# A minibinder against a Chitinibacteraceae transposase, residue by residue

The target is a protein annotated as "Transposase and inactivated derivatives", from Chitinibacteraceae.

Target sequence: MMPPFTLLQLVVEPVDMRLGIEGLSTKIHASLQHSPLEGAAYAFRNQRSNRLKVLLWDRSGVWLAQRRLHHGRFVWPQAGDALFTLDAAQWQWLVSGVDWQRLSPPPLPEYAY

Starting binder, 70 residues: SPRDYWIILYYDRDSIGSPSRRPSQVIVMPDGSPEINRRYEERMRRVARTTPRSFDELDDADIDAILGLR

Co-folded model of the target and the binder:
Amino acid sequence: MMPPFTLLQLVVEPVDMRLGIEGLSTKIHASLQHSPLEGAAYAFRNQRSNRLKVLLWDRSGVWLAQRRLHHGRFVWPQAGDALFTLDAAQWQWLVSGVDWQRLSPPPLPEYAY
Amino acid sequence: SPRDYWIILYYDRDSIGSPSRRPSQVIVMPDGSPEINRRYEERMRRVARTTPRSFDELDDADIDAILGLR
Repeated sequence: MMPPFTLLQLVVEPVDMRLGIEGLSTKIHASLQHSPLEGAAYAFRNQRSNRLKVLLWDRSGVWLAQRRLHHGRFVWPQAGDALFTLDAAQWQWLVSGVDWQRLSPPPLPEYAY
Repeated sequence: SPRDYWIILYYDRDSIGSPSRRPSQVIVMPDGSPEINRRYEERMRRVARTTPRSFDELDDADIDAILGLR
């Protein structure tokens, strides 16, 4: 699938899903005052929060992933900074439409270590 | 749900500046059966070859129409 990433950041403000690689990169630049970091994943949602896009630049190109939920919504942070950093367990819950904000630790299989 | 999906596109760096850019990889991972996965992937790859605009700029309605979702 997509390569592993060491940093995943949610862009808090919804975006138009017509934005592609260049448009999404511009949104990141506007929020951070620099270009997207190589190896970092940046996630964006539409207003309805039933679609998301993930942008990940690597040295040879760019990944653009899109996720859709037919029922339910992605639970998204609504206040604070322009970006919100997630860990891998929170991301797994988010993409499944689970309310990850109510789940403090990662899922049990990862914690059973 | 078989109507939930991931669509994953990879674009080589050399293609990024082109308004007619095409992904070098298209991966579709719907939550559904292998038949649904294959159908979605075939549709996405066909449009990626033929669309007159950057495939990464298709919106929600465009993607749903390609996949036959209403």

Every structure described here was modelled, and every verdict on binding was read from those models and their interface scores, not from an experiment.

## The loop after the first strand, and the binder's tip

The first mutant carried p.Arg13Ala, p.Asp59Asn and p.Asp60Asn, and was computed to be neutral against the starting design, which remained the running best. Binder Arg13, in the loop after the first strand, had formed a salt bridge with target Glu38 and hydrogen bonds to the backbone of target Asp58 and Arg59. Ala13 kept only the backbone pairing with target Ser60. Asn59 still packed against target Arg18, and Asn60 still lay on target Met17 and Arg51, but without Asp60's salt bridge to Arg51. These charge pairs may therefore contribute little, or their losses may have been offset.

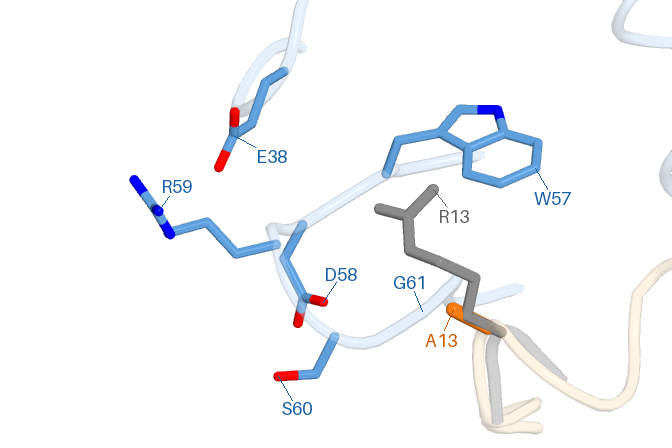
Close-up of p.Arg13Ala, with the old side chain in gray, the new one in orange and target residues including Glu38, Asp58, Arg59 and Ser60 in blue. Only one of the repeated predictions is pictured each time, with dashes for its possible hydrogen bonds; the text goes by what most predictions agree on, which may be fewer bonds.

The next mutant combined p.Asp4His with p.Leu58Val and was computed to be unfavorable, so it was set aside. Binder residue 4 sits in the loop before the first strand. His4 kept Asp4's packing on target Leu69 and its hydrogen bond to the backbone of target His70, and also packed on His70. Val58, like Leu58, made only light contact. Nearby, however, binder Tyr5 lost its backbone pairing with target Arg68. An acidic residue probably suits position 4 better, since target Arg67 and Arg68 are close by.

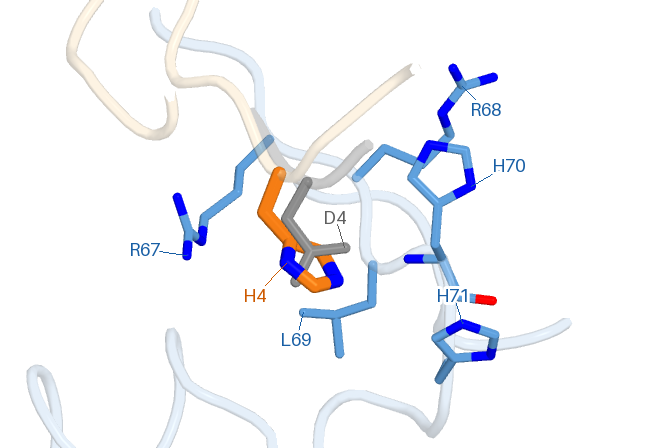
Close-up of p.Asp4His beside target Arg67, Arg68, Leu69 and His70.

## The outer end of the first strand

Three substitutions came together in the next mutant: p.Tyr10Arg, p.Tyr11Phe and p.Pro52Asp. The result was a predicted gain, and all three were carried into a new running best. Tyr10 had hydrogen-bonded to target Asp58 and Ser60 and packed on target Trp63 and its neighbors. Arg10 gave up some of that packing but formed a salt bridge with Asp58, keeping the bond to Ser60 and the contact with Trp63. Phe11 still packed on target Ile21 and added target Val62, while residue 52 touched nothing steadily before or after. The new charge pair with Asp58 is a likely contributor, though the three effects were not separated.

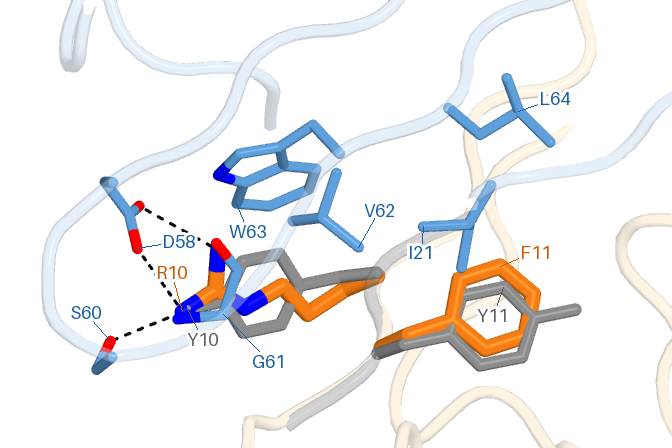
Close-up of p.Tyr10Arg and p.Tyr11Phe, with target Ile21, Asp58, Ser60, Val62 and Trp63.

Position 4 was changed again, this time as p.Asp4Arg with p.Leu58Arg, and the pair was expected to hurt badly; the running best stood. Arg4 lost the packing on target Leu69 and the bond to the backbone of His70, and came to lie near target Arg67, which has the same charge. Arg58 packed on target Arg18, another residue of like charge. Binder Tyr5 also lost its hydrogen bond to target Arg51 and its backbone pairing with Arg68. Repulsion between positive charges is the simplest reading.

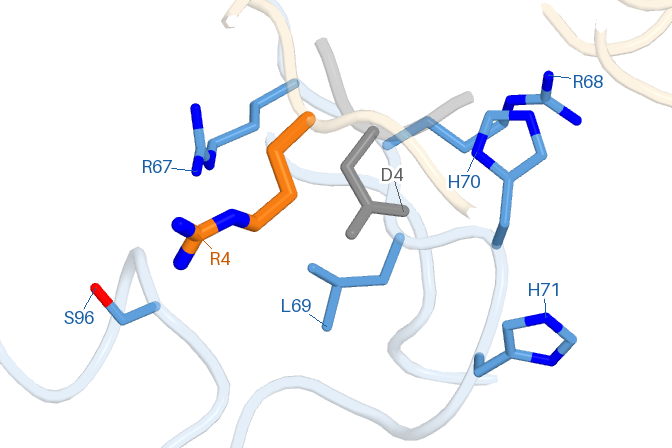
Close-up of p.Asp4Arg near target Arg67, Arg68, Leu69 and His70.

With p.Arg10Glu and p.Glu57Asp, the mutant showed a predicted loss and was not kept. Glu10 held on to target Trp63 but lost both the salt bridge with Asp58 and the hydrogen bond to Ser60. Asp57, in the loop before the second helix, touched the target only lightly, much as Glu57 had. A negative side chain facing target Asp58 is probably unwelcome, and a regained salt bridge between binder Arg13 and target Glu38 did not make up the difference.

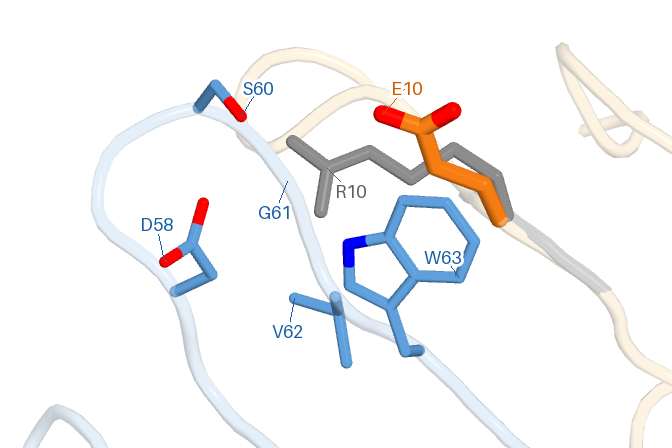
Close-up of p.Arg10Glu, facing target Asp58, Ser60, Gly61 and Trp63.

## The amino-terminal end

The mutant with p.Pro2Ile and p.Arg3Lys was computed to be favorable, and both substitutions joined the running best. Residue 2 made no steady contact in either form. Lys3 kept the backbone hydrogen bond to target Arg68 but lost Arg3's hydrogen bond to, and packing on, target His70. The binder's Asp31 also lost its salt bridge with target Arg67. The contacts thus do not explain the gain, and it cannot be assigned to either residue.

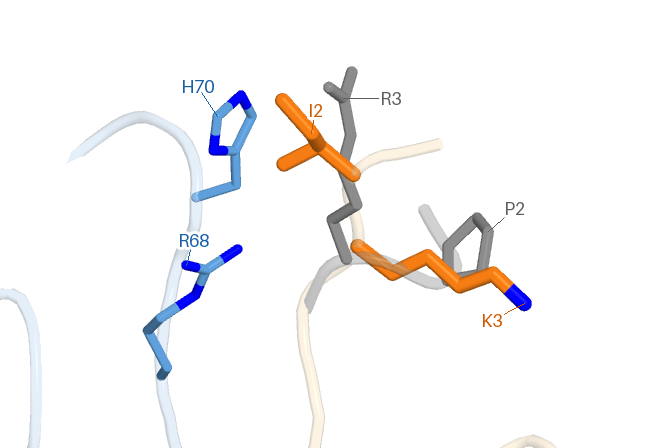
Close-up of p.Pro2Ile and p.Arg3Lys, with target Arg68 and His70.

## Around the strand's exit and the second helix

A mutant with p.Phe11Tyr, p.Arg13Pro and p.Asp64Leu came next, and a large predicted loss kept it from replacing the running best. Tyr11 dropped the packing on target Val62. Pro13 packed on target Gly61 but lost the backbone pairing with Ser60 and the bond to the backbone of Arg59. In the second helix, Asp64 had made salt bridges with target Arg51 and Arg68, whereas Leu64 made no steady contact. An uncharged leucine cannot replace those charge pairs, which may account for part of the loss.

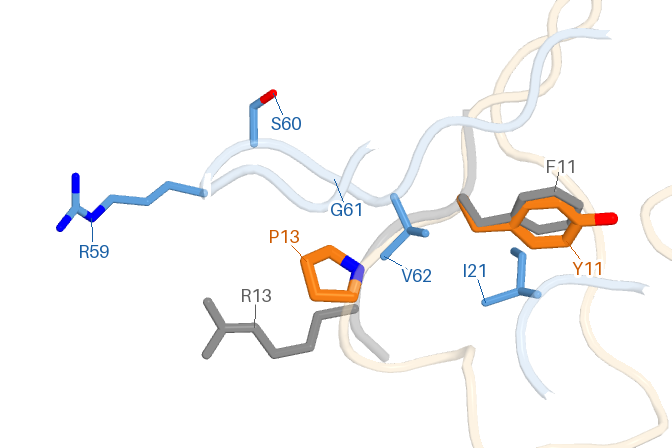
Close-up of p.Phe11Tyr and p.Arg13Pro, with target Ile21, Arg59, Ser60, Gly61 and Val62.

For p.Arg13Glu, p.Asp60Val and p.Ile63Thr together, the computed effect was close to nil, and the running best was unchanged. Glu13 kept the backbone pairing with target Ser60 and packed on it, but lost the bond to the backbone of Arg59. Val60 gave up Asp60's salt bridge with target Arg51 and instead packed on target Gln66, with a backbone hydrogen bond to it. Thr63 lost a faint contact with Gln66. The new contacts may have balanced the lost ones.

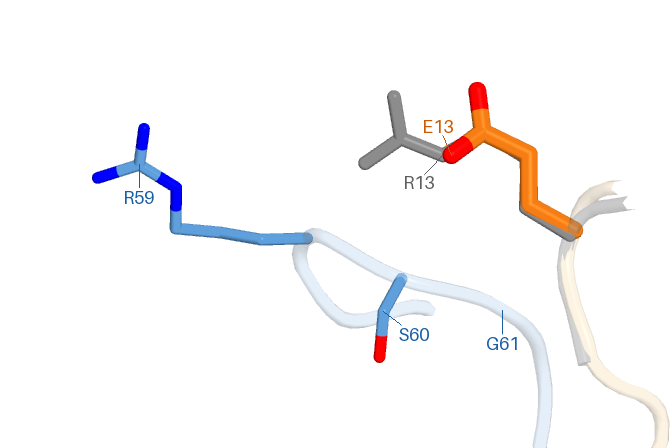
Close-up of p.Arg13Glu, with target Arg59, Ser60 and Gly61.

The following mutant, p.Arg13Ala with p.Val26Ile, was expected to hurt and was dropped. Ala13 again kept the backbone pairing with target Ser60 and lost the side chain's bond to the backbone of Arg59. Residue 26, in the second strand, met no target residue steadily in either form. The contacts do not settle the cause, because Glu13 had lost the same bond in a mutant computed to be neutral.

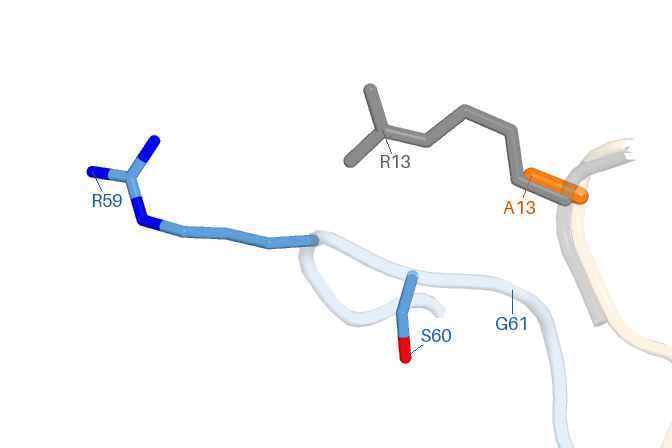
Close-up of p.Arg13Ala in the later running best, with target Arg59, Ser60 and Gly61.

The mutant bearing p.Ile2Asn, p.Phe11Ala and p.Asp60Trp was computed to be strongly unfavorable, and none of it was kept. Asn2 still made no steady contact. Ala11 kept its backbone pairing with target Val62 but no longer packed on Ile21 or Val62. Trp60 traded a salt bridge with target Arg51 for packing across Arg51, Gln66, Arg67 and Arg68, while binder Tyr5 lost its bonds to Arg51 and Arg68. Alanine is probably too small to cover the greasy patch that Phe11 had filled.

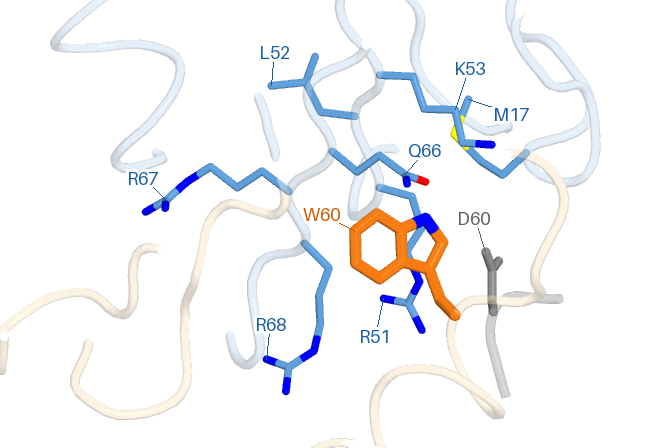
Close-up of p.Asp60Trp, lying among target Arg51, Gln66, Arg67 and Arg68.

## The middle of the first strand

Next, p.Ile7Val was paired with p.Asp64Leu, giving a predicted loss; the running best held. Val7 preserved Ile7's backbone pairing with target Gln66. Leu64 still packed on target Arg68 but lost the salt bridges with Arg51 and Arg68. As the contacts at position 7 were unchanged, the missing acid at 64 is the likelier cause, though the two were not tested apart.

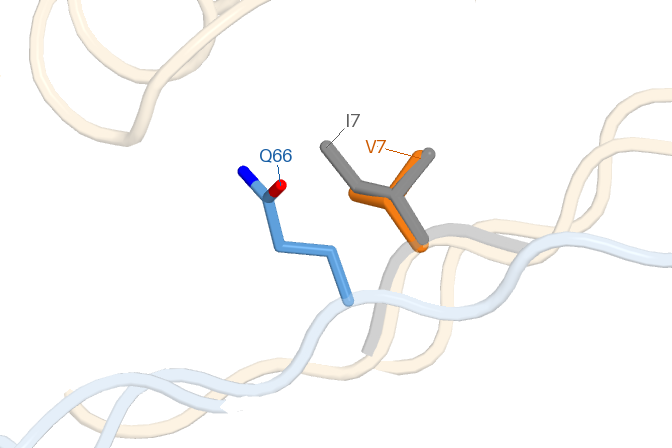
Close-up of p.Ile7Val, with target Gln66.

The mutant with p.Ile7Pro, p.Ile8Lys and p.Leu69Gln was expected to hurt severely and was rejected. In the running best, Ile7 paired through its backbone with target Gln66, Ile8 packed on target Trp63, and Leu69 brushed target Arg68. The model could not place the mutant reliably against the target, so its new contacts cannot be read. Proline is a poor fit within a paired strand and may have contributed.

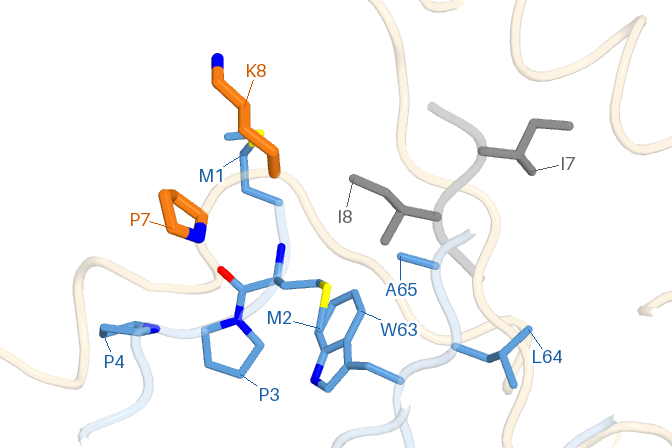
Close-up of p.Ile7Pro and p.Ile8Lys, laid onto the earlier design's pose, with target Trp63, Leu64 and Ala65.

In the next mutant, p.Ile7Val was joined by p.Ile16Glu and p.Glu57Ser, and the computed effect was a heavy loss, so nothing carried over. Val7 again kept the pairing with target Gln66. Ile16, in the loop beyond the strand, had packed on target Trp57, Gly61 and Val62; Glu16 made no steady contact. Ser57 removed a negative charge from near target Glu22, yet binder Arg21 lost its salt bridge with that same residue. A charged side chain is likely a poor match for the nonpolar surface under position 16.

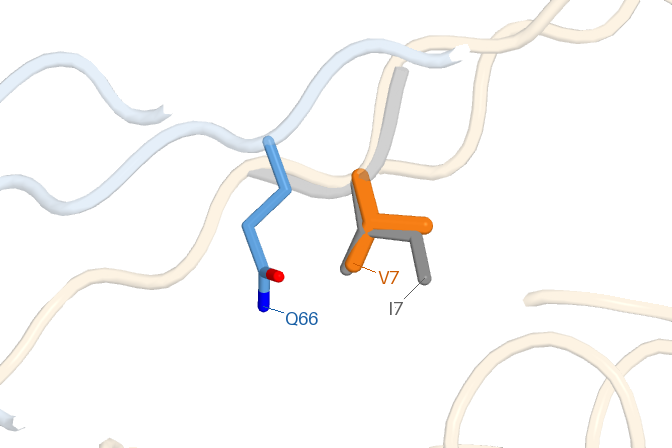
Close-up of p.Ile7Val in the mutant that also carried p.Ile16Glu, with target Gln66.

## Strand end and neighboring loop

Another mutant brought together p.Arg10Ser, p.Phe11Pro and p.Arg21His. It was computed to be far less favorable than the running best, which was retained. Ser10 kept only the packing on target Trp63. Pro11 touched several target residues, including Val62, but lost the backbone pairing with Val62 and the packing on Ile21. His21 had only light contact where Arg21 had formed a salt bridge with target Glu22. Binder Arg13 also lost both its hydrogen bonds. Proline's poor fit in a paired strand may again be part of the answer.

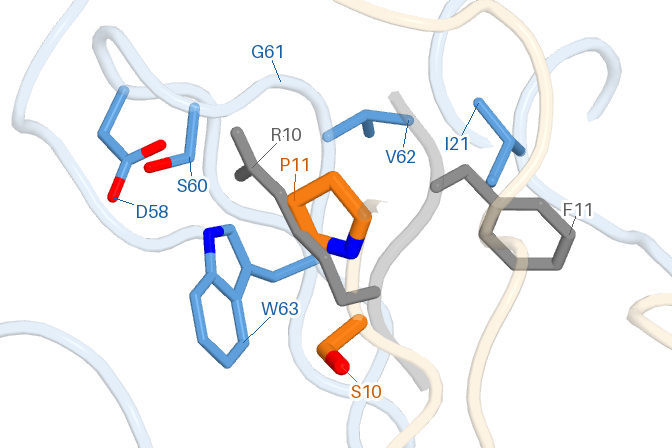
Close-up of p.Arg10Ser and p.Phe11Pro, with target Ile21, Asp58, Ser60, Val62 and Trp63.

The mutant with p.Arg10Tyr, p.Phe11Tyr and p.Arg46Glu restored the starting residues at positions 10 and 11. A large predicted loss followed, and the running best stayed. Tyr10 regained hydrogen bonds to target Asp58 and Ser60 and broad packing as far as Trp63, but not the salt bridge. Tyr11 lost its contact with target Val62, and residue 46, in the first helix, touched nothing steadily in either form. More contacts did not mean a better prediction, perhaps because the charge pair with Asp58 counts for more.

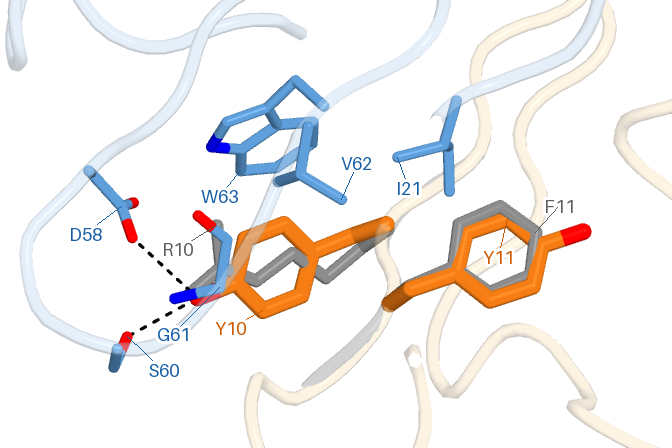
Close-up of p.Arg10Tyr and p.Phe11Tyr, with target Ile21, Asp58, Ser60, Val62 and Trp63.

Finally, p.Ile16Phe, p.Arg21Asn and p.Asp60Ala were combined, and the mutant was computed to be unfavorable. Phe16 stayed on target Trp57 and Val62 but left Gly61. Asn21 lost the salt bridge with target Glu22, and Ala60 exchanged the one with target Arg51 for a backbone bond to Gln66. The loss of the charge pair at 21 may matter, but the mutant does not isolate it.

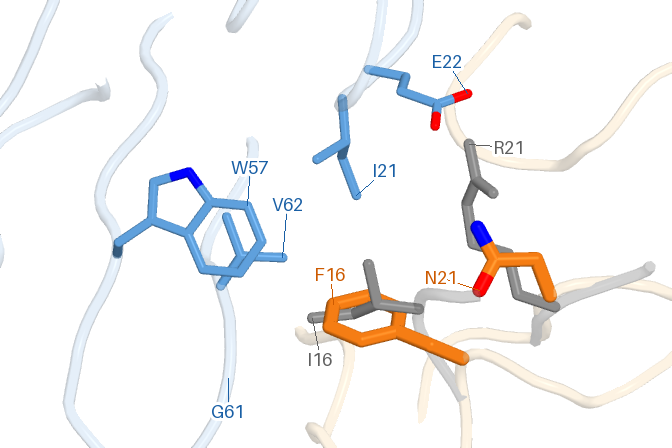
Close-up of p.Ile16Phe and p.Arg21Asn, with target Ile21, Glu22, Trp57 and Val62.

The overall best was therefore the running best formed by p.Pro2Ile and p.Arg3Lys on top of p.Tyr10Arg, p.Tyr11Phe and p.Pro52Asp. It was computed to be far more favorable than the starting design.

Final binder: SIKDYWIILRFDRDSIGSPSRRPSQVIVMPDGSPEINRRYEERMRRVARTTDRSFDELDDADIDAILGLR

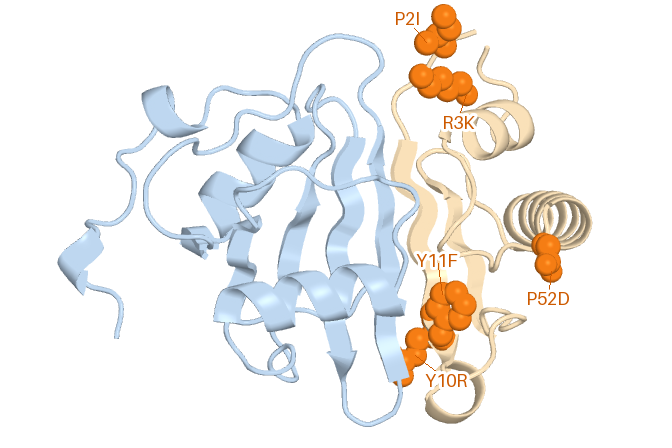
The whole final complex, target in pale blue and binder in pale orange, with the side chains that differ from the start shown as orange spheres.

## What this target wants from a binder

The predictions favor a first strand that keeps its backbone pairing with the target's Arg68, Gln66, Leu64 and Val62, so proline is best avoided there. At position 10 they favor arginine, opposite target Asp58; glutamate, serine and tyrosine all appeared in losing mutants. Position 11 seems to want a large, nonpolar aromatic, phenylalanine, against target Ile21 and Val62.

Around the strand, aspartate at 4 looks better than histidine or arginine, and aspartate at 64 better than leucine, in keeping with the target's nearby arginines. Position 16 appears to need a nonpolar side chain over Trp57 and Val62; isoleucine is the safest choice, and glutamate is a poor one. Arginine at 21 can pair with target Glu22, though its value was never isolated.

Positions 13 and 60 look more tolerant, since some mutants that changed both were computed to be neutral. The benefit linked to isoleucine at 2 and lysine at 3 remains unexplained, as does any share owed to aspartate at 52. Most substitutions were tested in combination, so these are preferences to test, not rules.